# Reading a Nanobody Interface on a Paired Amphipathic Helix

An aspartate stands out from one of the target's helices, its negative charge met by arginines from separate loops of a nanobody. The target is a paired amphipathic helix protein from the fungal family Schizophyllaceae, possibly just one domain of it. Every structure and binding outcome here comes from computation, and none has been measured.

Target sequence: MDQRAAHTSRDESTSSRGPPPTPPLGTDLDVSDALSYLDTVKACFRDRPEVYREFLDAMKDLKNQSIDIRQCVDRVVELFRGYPDLIVGFNVFLPRGSILDPNTFAVVRLPGS

Starting nanobody: QVQLQESGGGLVQAGGSLRLSCAASGSSIRILFAGWYRQAPGKQRELVAVITSGEIIYADSVKGRFTISRDNAKNTVYLQMDSLRPEDTAVYYCNALIGRPGWRLYWGQGTQVTVSS

Here is the predicted structure of the unmutated complex.
């Protein structure tokens, strides 16, 4: 029985190179996704810079735990009224276990994850 | 520019299985998350399952029976539906948030699932 040497597995798996960088913000997004979102928000409200500043304030308040996720989402939904894509895009900044539901604009949490 | 197309719906007997597919058309797309929703006659559309790169959420009514998955190479999201019940009868919709550039949420047109007793 001739066994041809097994094919060397490709080493382009994670064992051949270091893992890709993980996103620092949100649950499943990389850094460039977060930066792209922020650029998009800033451009959308170029003529109303107070909206962008208030958005940044909401994110700061969430990070500092001055408001909870629901309070932050409520502020973002109101700030971005009329811009549903930006509202849903805020998922970039939600901690693991929370998703902003595109159907209701409400936060959905994984219990006990 | 991006379009979501559901397929795989149909008529099935209770206890049966179906696999729904949601294919995103377009070049150089990045799906940030995707989900399946359903709307039964006379009811509001409700979440069934959502998948991100690291997390999956199911509605309580489908846990253990439905499985969401994705194939990034094909830009396709799947819903495997096992142990189907008549109350699973609905139009099933997929959605996907497509990022850079554009940051847009897309919804599919829906596919009918009918579970007979």

Residues are numbered sequentially along each chain, not by an antibody scheme. The binder's CDR3 lies across the target's helices, CDR2 meets a neighboring loop and strands, and CDR1 and the framework add further contacts. Every edit is in the binder, and each mutant is made from the current lead, initially the starting nanobody, and compared with it.

## The center of the site and its charged rim

Is Phe33Arg + Arg104Phe a gain or a loss for predicted binding? Seemingly a loss. Binder Phe33 rests against target Asn91 and Pro102, whereas arginine hydrogen-bonds to Asn91 and the backbone of target Leu100. Phenylalanine at 104 cannot keep the salt bridge to target Asp85, and framework contacts with target Asn103 are also lost. The new hydrogen bonds apparently do not cover these costs.

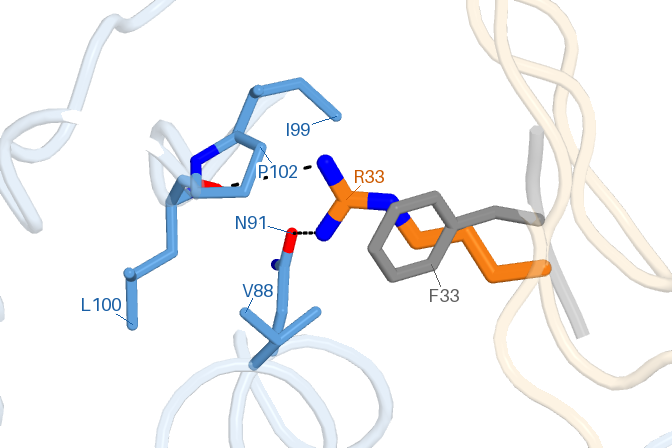
Phe33Arg near target Asn91, Leu100 and Pro102, with the old side chain gray, the new one orange and the target's residues blue. Throughout, dashed lines are the polar contacts of just the one model drawn; the description keeps to bonds found in a majority of the models.

Should we expect Gly54Arg + Arg100Lys to keep, gain or lose binding? It is likely to keep it, and the current lead stays. The new Arg54 only brushes the target loop around Arg96. Binder Arg100 engages target Ser32, Asp33 and Ser36, while lysine finds no stable partner, so positive charge alone does not seem to secure those contacts.

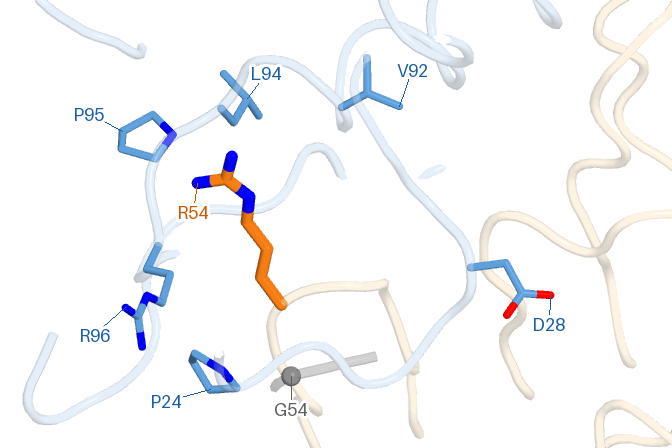
Gly54Arg beside target Asp28, Leu94, Pro95 and Arg96.

Is predicted binding impaired by Phe33Ile + Ile57Val? No, it is preserved, though the mutant is not adopted. Binder Ile33 keeps target Asn91 and trades Pro102 for Val88, while binder Val57 still reaches target Ile99 and Leu110. Both side chains shrink but remain hydrophobic, which may be enough here.

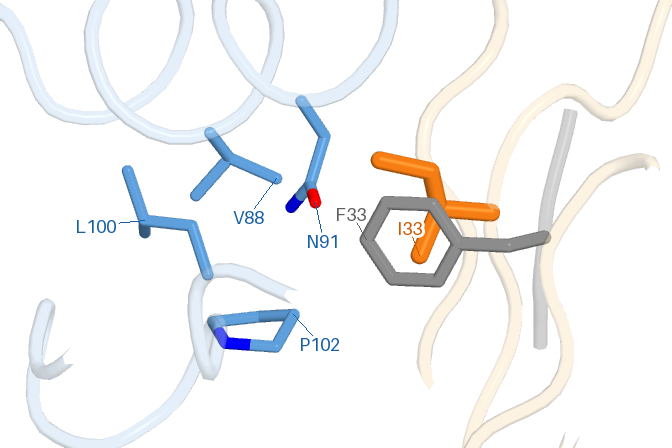
Phe33Ile among target Val88, Asn91 and Pro102.

Is Gly54Arg + Gly102Asp harmful or helpful? Helpful, the prediction says, and it becomes the current lead. Where glycine only grazes target Asp28, Arg54 now lies against target Arg96. Two arginines can stack their flat ends or align their carbon chains despite their like charges. Binder position 102 has no lasting target contact before or after, so any contribution from the aspartate is hidden from view.

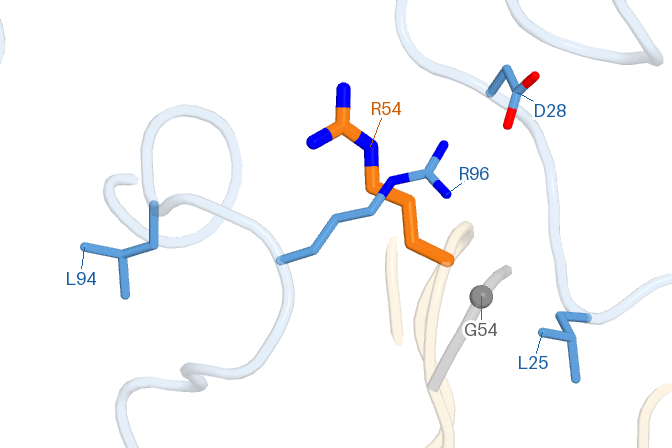
Gly54Arg with target Asp28, Leu94 and Arg96.

## CDR3 and the neighboring loops

Would you call Thr52Met + Arg104Asn a gain or a loss? Seemingly a large loss of predicted binding. Methionine keeps threonine's contact with target Ile99 and adds Asn91, but the short, neutral asparagine hardly reaches target Asp85, against which binder Arg104 rests. Removing a long cation beside an acid is a plausible cause, although methionine's bulk may share the blame.

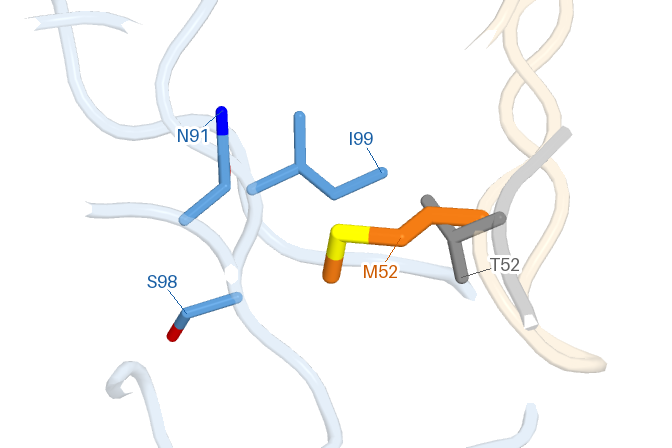
Thr52Met next to target Asn91, Ser98 and Ile99.

Is Pro101Lys + Leu105Tyr expected to keep, gain or lose binding? It is likely to lose some. Tyrosine retains leucine's backbone hydrogen bond to target Asp85 and its contact with Val88, and also reaches target Pro102. Lysine gives up only proline's faint touch on target Thr40. These contacts do not explain the loss; perhaps proline helps hold CDR3 in shape.

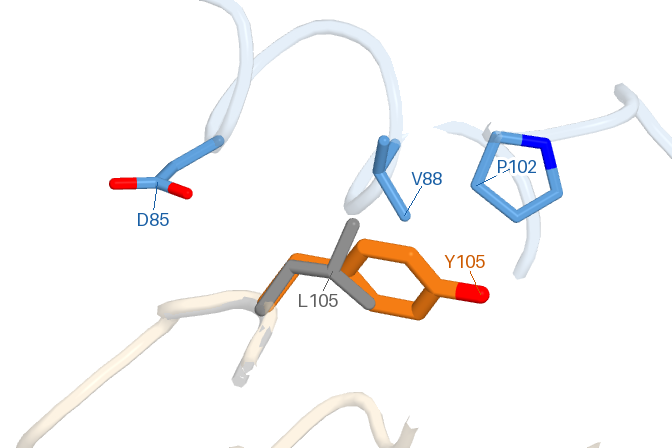
Leu105Tyr against target Asp85, Val88 and Pro102.

Does Ser53Asn + Arg54Lys impair modelled binding? No, it holds level, and the current lead is unchanged. Binder position 53 remains at the fringe of target Asp28. Lysine leaves target Arg96, leans on Asp28 and hydrogen-bonds to the backbone of target Val92 and Leu94. A long, positive side chain seems to have more than one way to settle here.

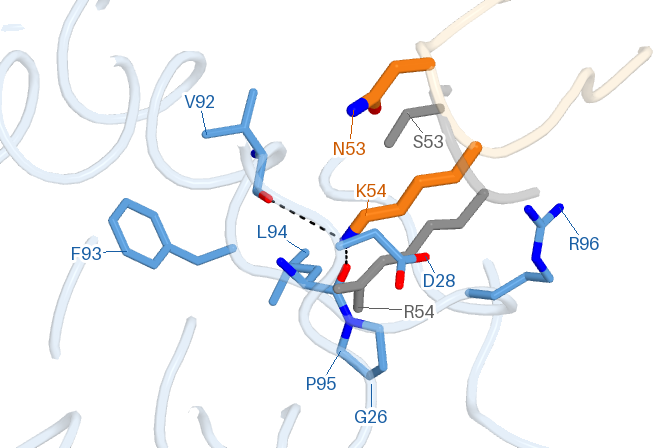
Ser53Asn and Arg54Lys near target Asp28, Val92, Leu94 and Arg96.

Does Arg30Leu + Trp103Gln harm or help? It apparently does great harm to predicted binding. In the current lead, Arg30 forms a salt bridge with target Asp33, while Trp103 spreads over target Asp33, Ser36, Tyr37, Gly89 and Val92 and hydrogen-bonds to Ser36. The mutant cannot be placed reliably on the target, so its contacts are unknown. Glutamine probably cannot replace a broad ring that bridges helices, but the charge at 30 is removed too.

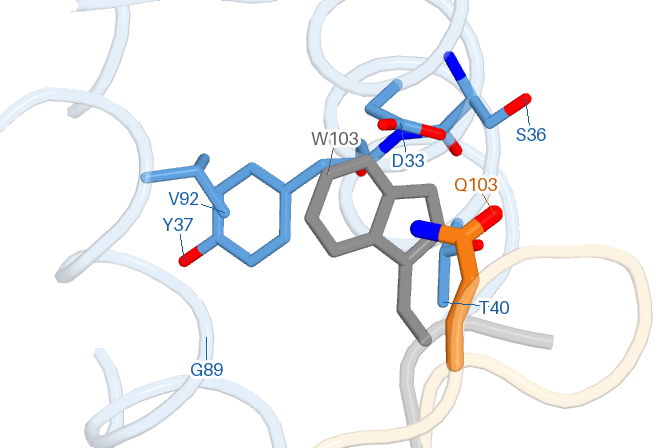
Trp103Gln with target Asp33, Ser36, Tyr37, Gly89 and Val92.

What about Arg30Leu + Phe33Trp, a gain or a loss? Seemingly a loss in predicted binding, though less severe. Leucine forfeits the salt bridge to target Asp33. Tryptophan keeps target Val88 but exchanges Asn91 and Pro102 for Ile99. Because this mutant shares Arg30Leu with the previous one, the deeper fall there points toward binder Trp103.

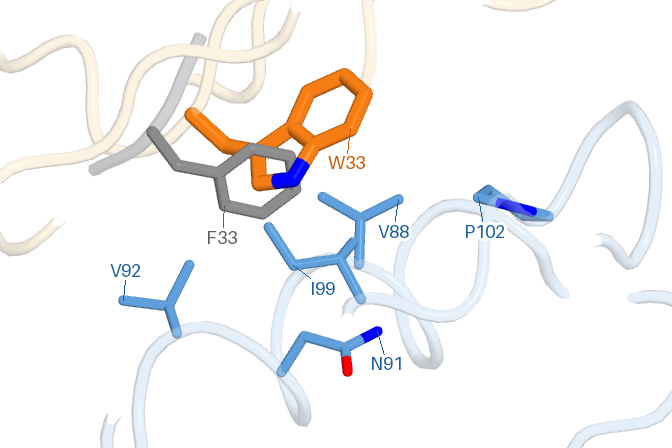
Phe33Trp among target Val88, Asn91, Ile99 and Pro102.

Will Ile56Glu + Arg104Trp keep, gain or lose binding? It is expected to lose a great deal. Binder Ile56 scarcely meets target Leu110, and glutamate makes no persistent contact. Tryptophan at 104 still lies against target Asp85 and also reaches target Arg4, but it offers the acid no countercharge. Contact alone may be insufficient there, though the added negative charge at 56 could also hurt.

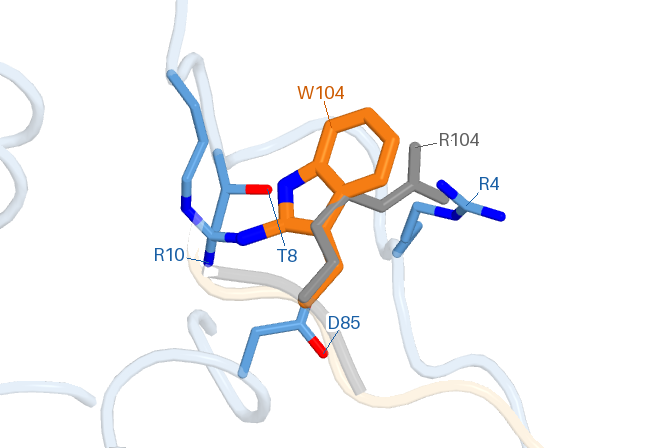
Arg104Trp near target Arg4 and Asp85, with the old binder laid onto the new pose.

## The CDR2 turn and the helix edge

Is predicted binding impaired by Arg54Gly + Arg100Gly? Yes, it is. Glycine at 54 all but loses target Arg96, and glycine at 100 drops the salt bridge to target Asp33 and most of the contact with Ser36. Binder Glu55 gains a salt bridge to target Arg96, apparently too little to compensate.

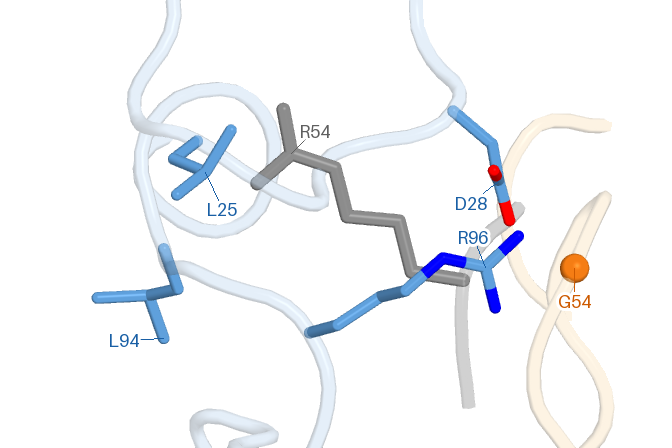
Arg54Gly beside target Asp28, Leu94 and Arg96.

Is Glu55Asp + Arg100Gly harmful or helpful? Neither, by the prediction, so the current lead stands. Like glutamate, aspartate touches target Arg96 and Leu110 and hydrogen-bonds to the backbone of Gly97. Binder position 100 again loses its salt bridge, this time without a net penalty. That suggests the previous loss owes more to removing binder Arg54, unless Asp55 is offsetting a cost.

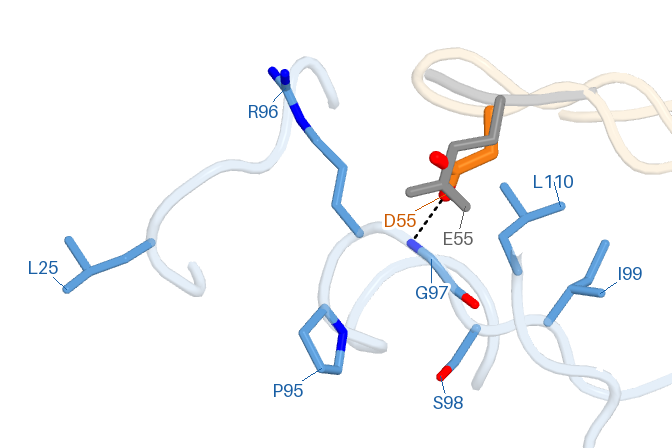
Glu55Asp with target Arg96, Gly97 and Leu110.

## Hydrophobic surfaces on helix and strands

In your view, is Phe33Thr + Ile57Ala a gain or a loss? The modelling suggests a loss. Threonine keeps only a trace of contact with target Asn91, where phenylalanine also covers Val88 and Pro102. Alanine retains target Leu110 but falls short of Ile99 and Val108, and binder Arg104 no longer rests on target Asp85. Unlike the earlier isoleucine and valine pair, these side chains seem to offer too little hydrophobic surface.

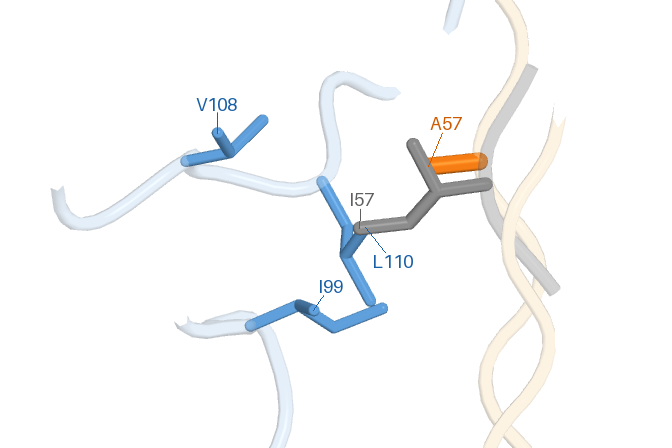
Ile57Ala facing target Ile99, Val108 and Leu110.

Do you expect Phe33Ile + Ile56Tyr to keep, gain or lose binding? It is predicted to keep it, without displacing the current lead. Isoleucine holds on to target Asn91 while releasing Val88 and Pro102. Tyrosine at 56 finds no regular partner, but it replaces only a glancing contact with target Leu110, so there is probably little to lose.

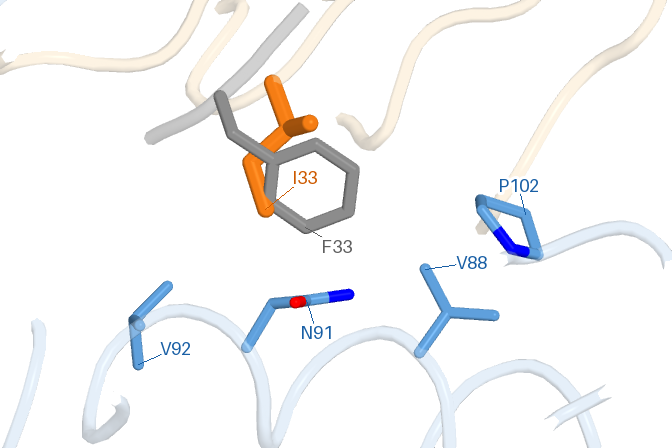
Phe33Ile beside target Val88, Asn91, Val92 and Pro102.

Does Ile57Val + Arg104Tyr impair computed binding? Yes, it does. Valine keeps target Ile99 and Leu110 but misses Val108, and tyrosine merely skims target Asp85. Valine is tolerated in an earlier pairing, whereas every mutant replacing binder Arg104 fares worse, so suspicion falls on the missing arginine.

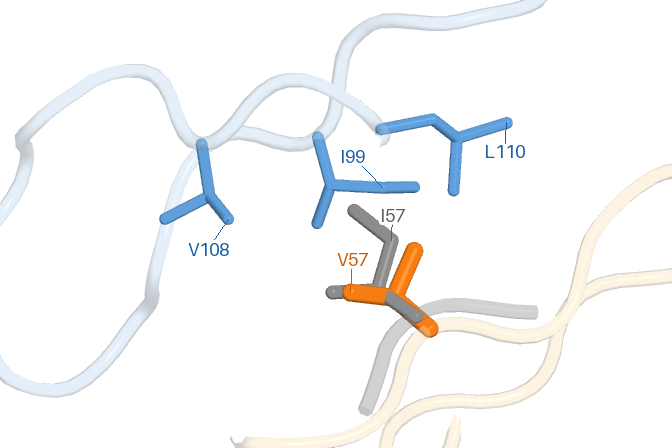
Ile57Val facing target Ile99, Val108 and Leu110.

## Where CDR1 and CDR2 meet the target

Is Phe33Ile + Ser53His harmful or helpful to predicted binding? Helpful, apparently, and both edits pass into the current lead. Serine hardly engages target Asp28, while histidine nestles against target Leu29 and Val92 and makes a backbone-to-backbone hydrogen bond with Gly26. Binder Leu32 picks up target Thr27, although binder Arg104 eases off target Asp85. Isoleucine at 33 again keeps only target Asn91, and its earlier neutral pairings make histidine the likelier source of the gain.

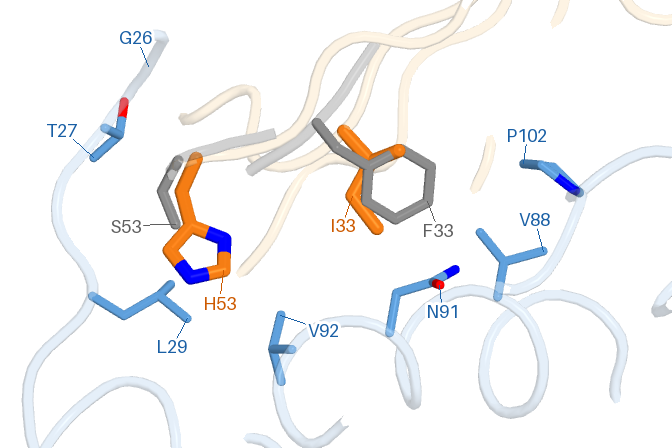
Ser53His and Phe33Ile with target Gly26, Leu29, Asn91 and Val92.

Is Ile51Trp + Thr52Ile a gain or a loss? Seemingly neither; the prediction is a wash, and the edits are left behind. Isoleucine at 52 keeps target Ile99 and adds Asn91 and Pro102, but tryptophan at 51 loses target Leu25. The binder also shifts, separating its Leu32, Ile33 and Ile56 from target Thr27, Asn91 and Leu25, respectively. The gains and losses may simply cancel.

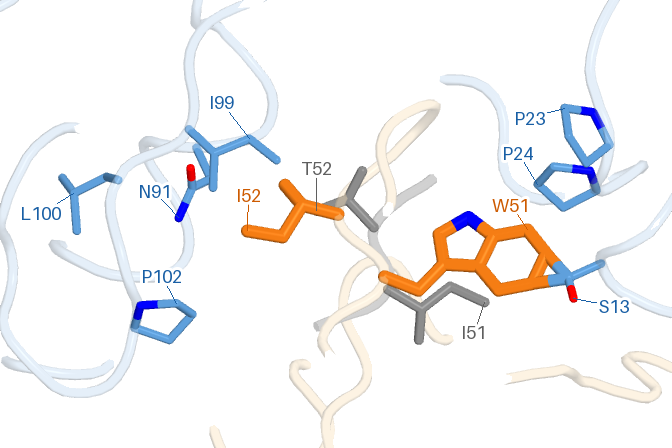
Ile51Trp and Thr52Ile with target Pro24, Asn91, Ile99 and Pro102.

Is Leu32Phe + Glu55Asp expected to keep, gain or lose binding? It is likely to gain, and it becomes the current lead. Binder Phe32 keeps target Val92 and trades Thr27 and Leu29 for Asn91, while binder Asp55 preserves glutamate's contacts and adds target Ile99. The binder resettles, with its Tyr37, Arg45 and Arg54 gaining hydrogen bonds to target Asp101, Asn103 and Arg96, respectively, as contacts with target Leu25, Asp28 and Leu29 fall away. The benefit may lie in this new seating, and neither edit can claim it alone.

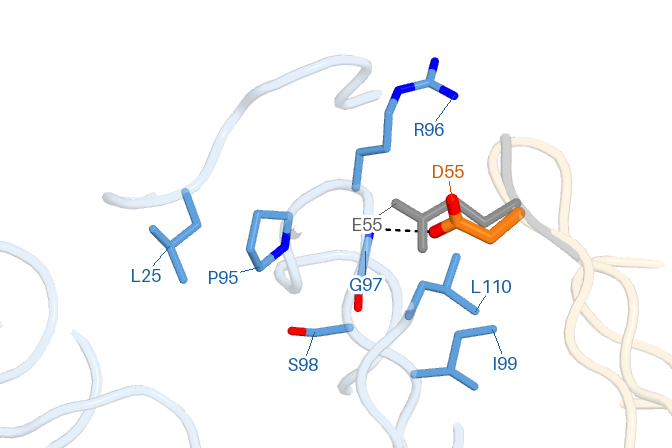
Glu55Asp among target Arg96, Gly97, Ile99 and Leu110.

## The whole interface

That mutant is the best design overall, carrying Leu32Phe + Phe33Ile + Ser53His + Gly54Arg + Glu55Asp + Gly102Asp. Its predicted binding is far better than that of the start, and its interface is modelled with confidence.

Final nanobody: QVQLQESGGGLVQAGGSLRLSCAASGSSIRIFIAGWYRQAPGKQRELVAVITHRDIIYADSVKGRFTISRDNAKNTVYLQMDSLRPEDTAVYYCNALIGRPDWRLYWGQGTQVTVSS

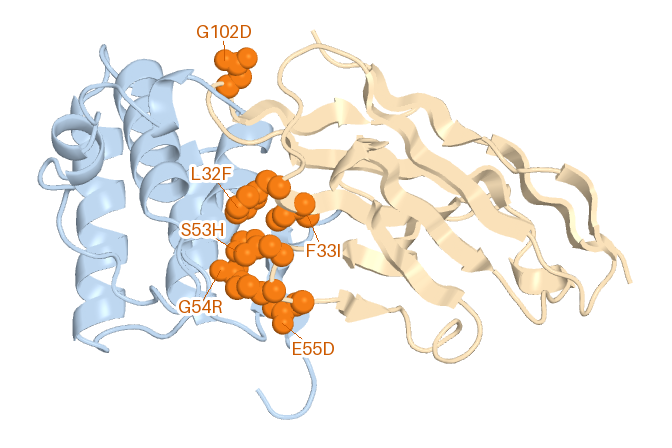
The whole final complex, with the target pale blue, the binder pale orange and the side chains that differ from the start as orange spheres.

So what does this target want? Since the edits come in pairs, each answer is an inference. On the target's helices, the predictions favor a broad ring at binder position 103, where tryptophan covers target Asp33, Ser36 and Tyr37. They also favor binder Arg104 opposite target Asp85, and probably binder Arg30 opposite target Asp33. The salt bridge from binder Arg100 seems more dispensable.

Around target Asn91 and Val92, they favor hydrophobic side chains: phenylalanine at binder 32, and isoleucine or phenylalanine at 33. The target loop around Arg96 suits a long, positive residue at binder 54 and accepts either acid at 55. Histidine at 53 accompanies a gain, though its contacts fade in the final pose. The strand surface of target Ile99, Val108 and Leu110 suits isoleucine at binder 57, with valine apparently tolerable.

The predictions discourage removing the binder's Trp103 or the charge at 104 or 30, shrinking 33 and 57 together to threonine and alanine, and combining Pro101Lys with Leu105Tyr. Mutants with arginine or tryptophan at 33 also fare worse. Above all, the predictions favor keeping the binder's hold on the helices while CDR1 and CDR2 adjust their fit.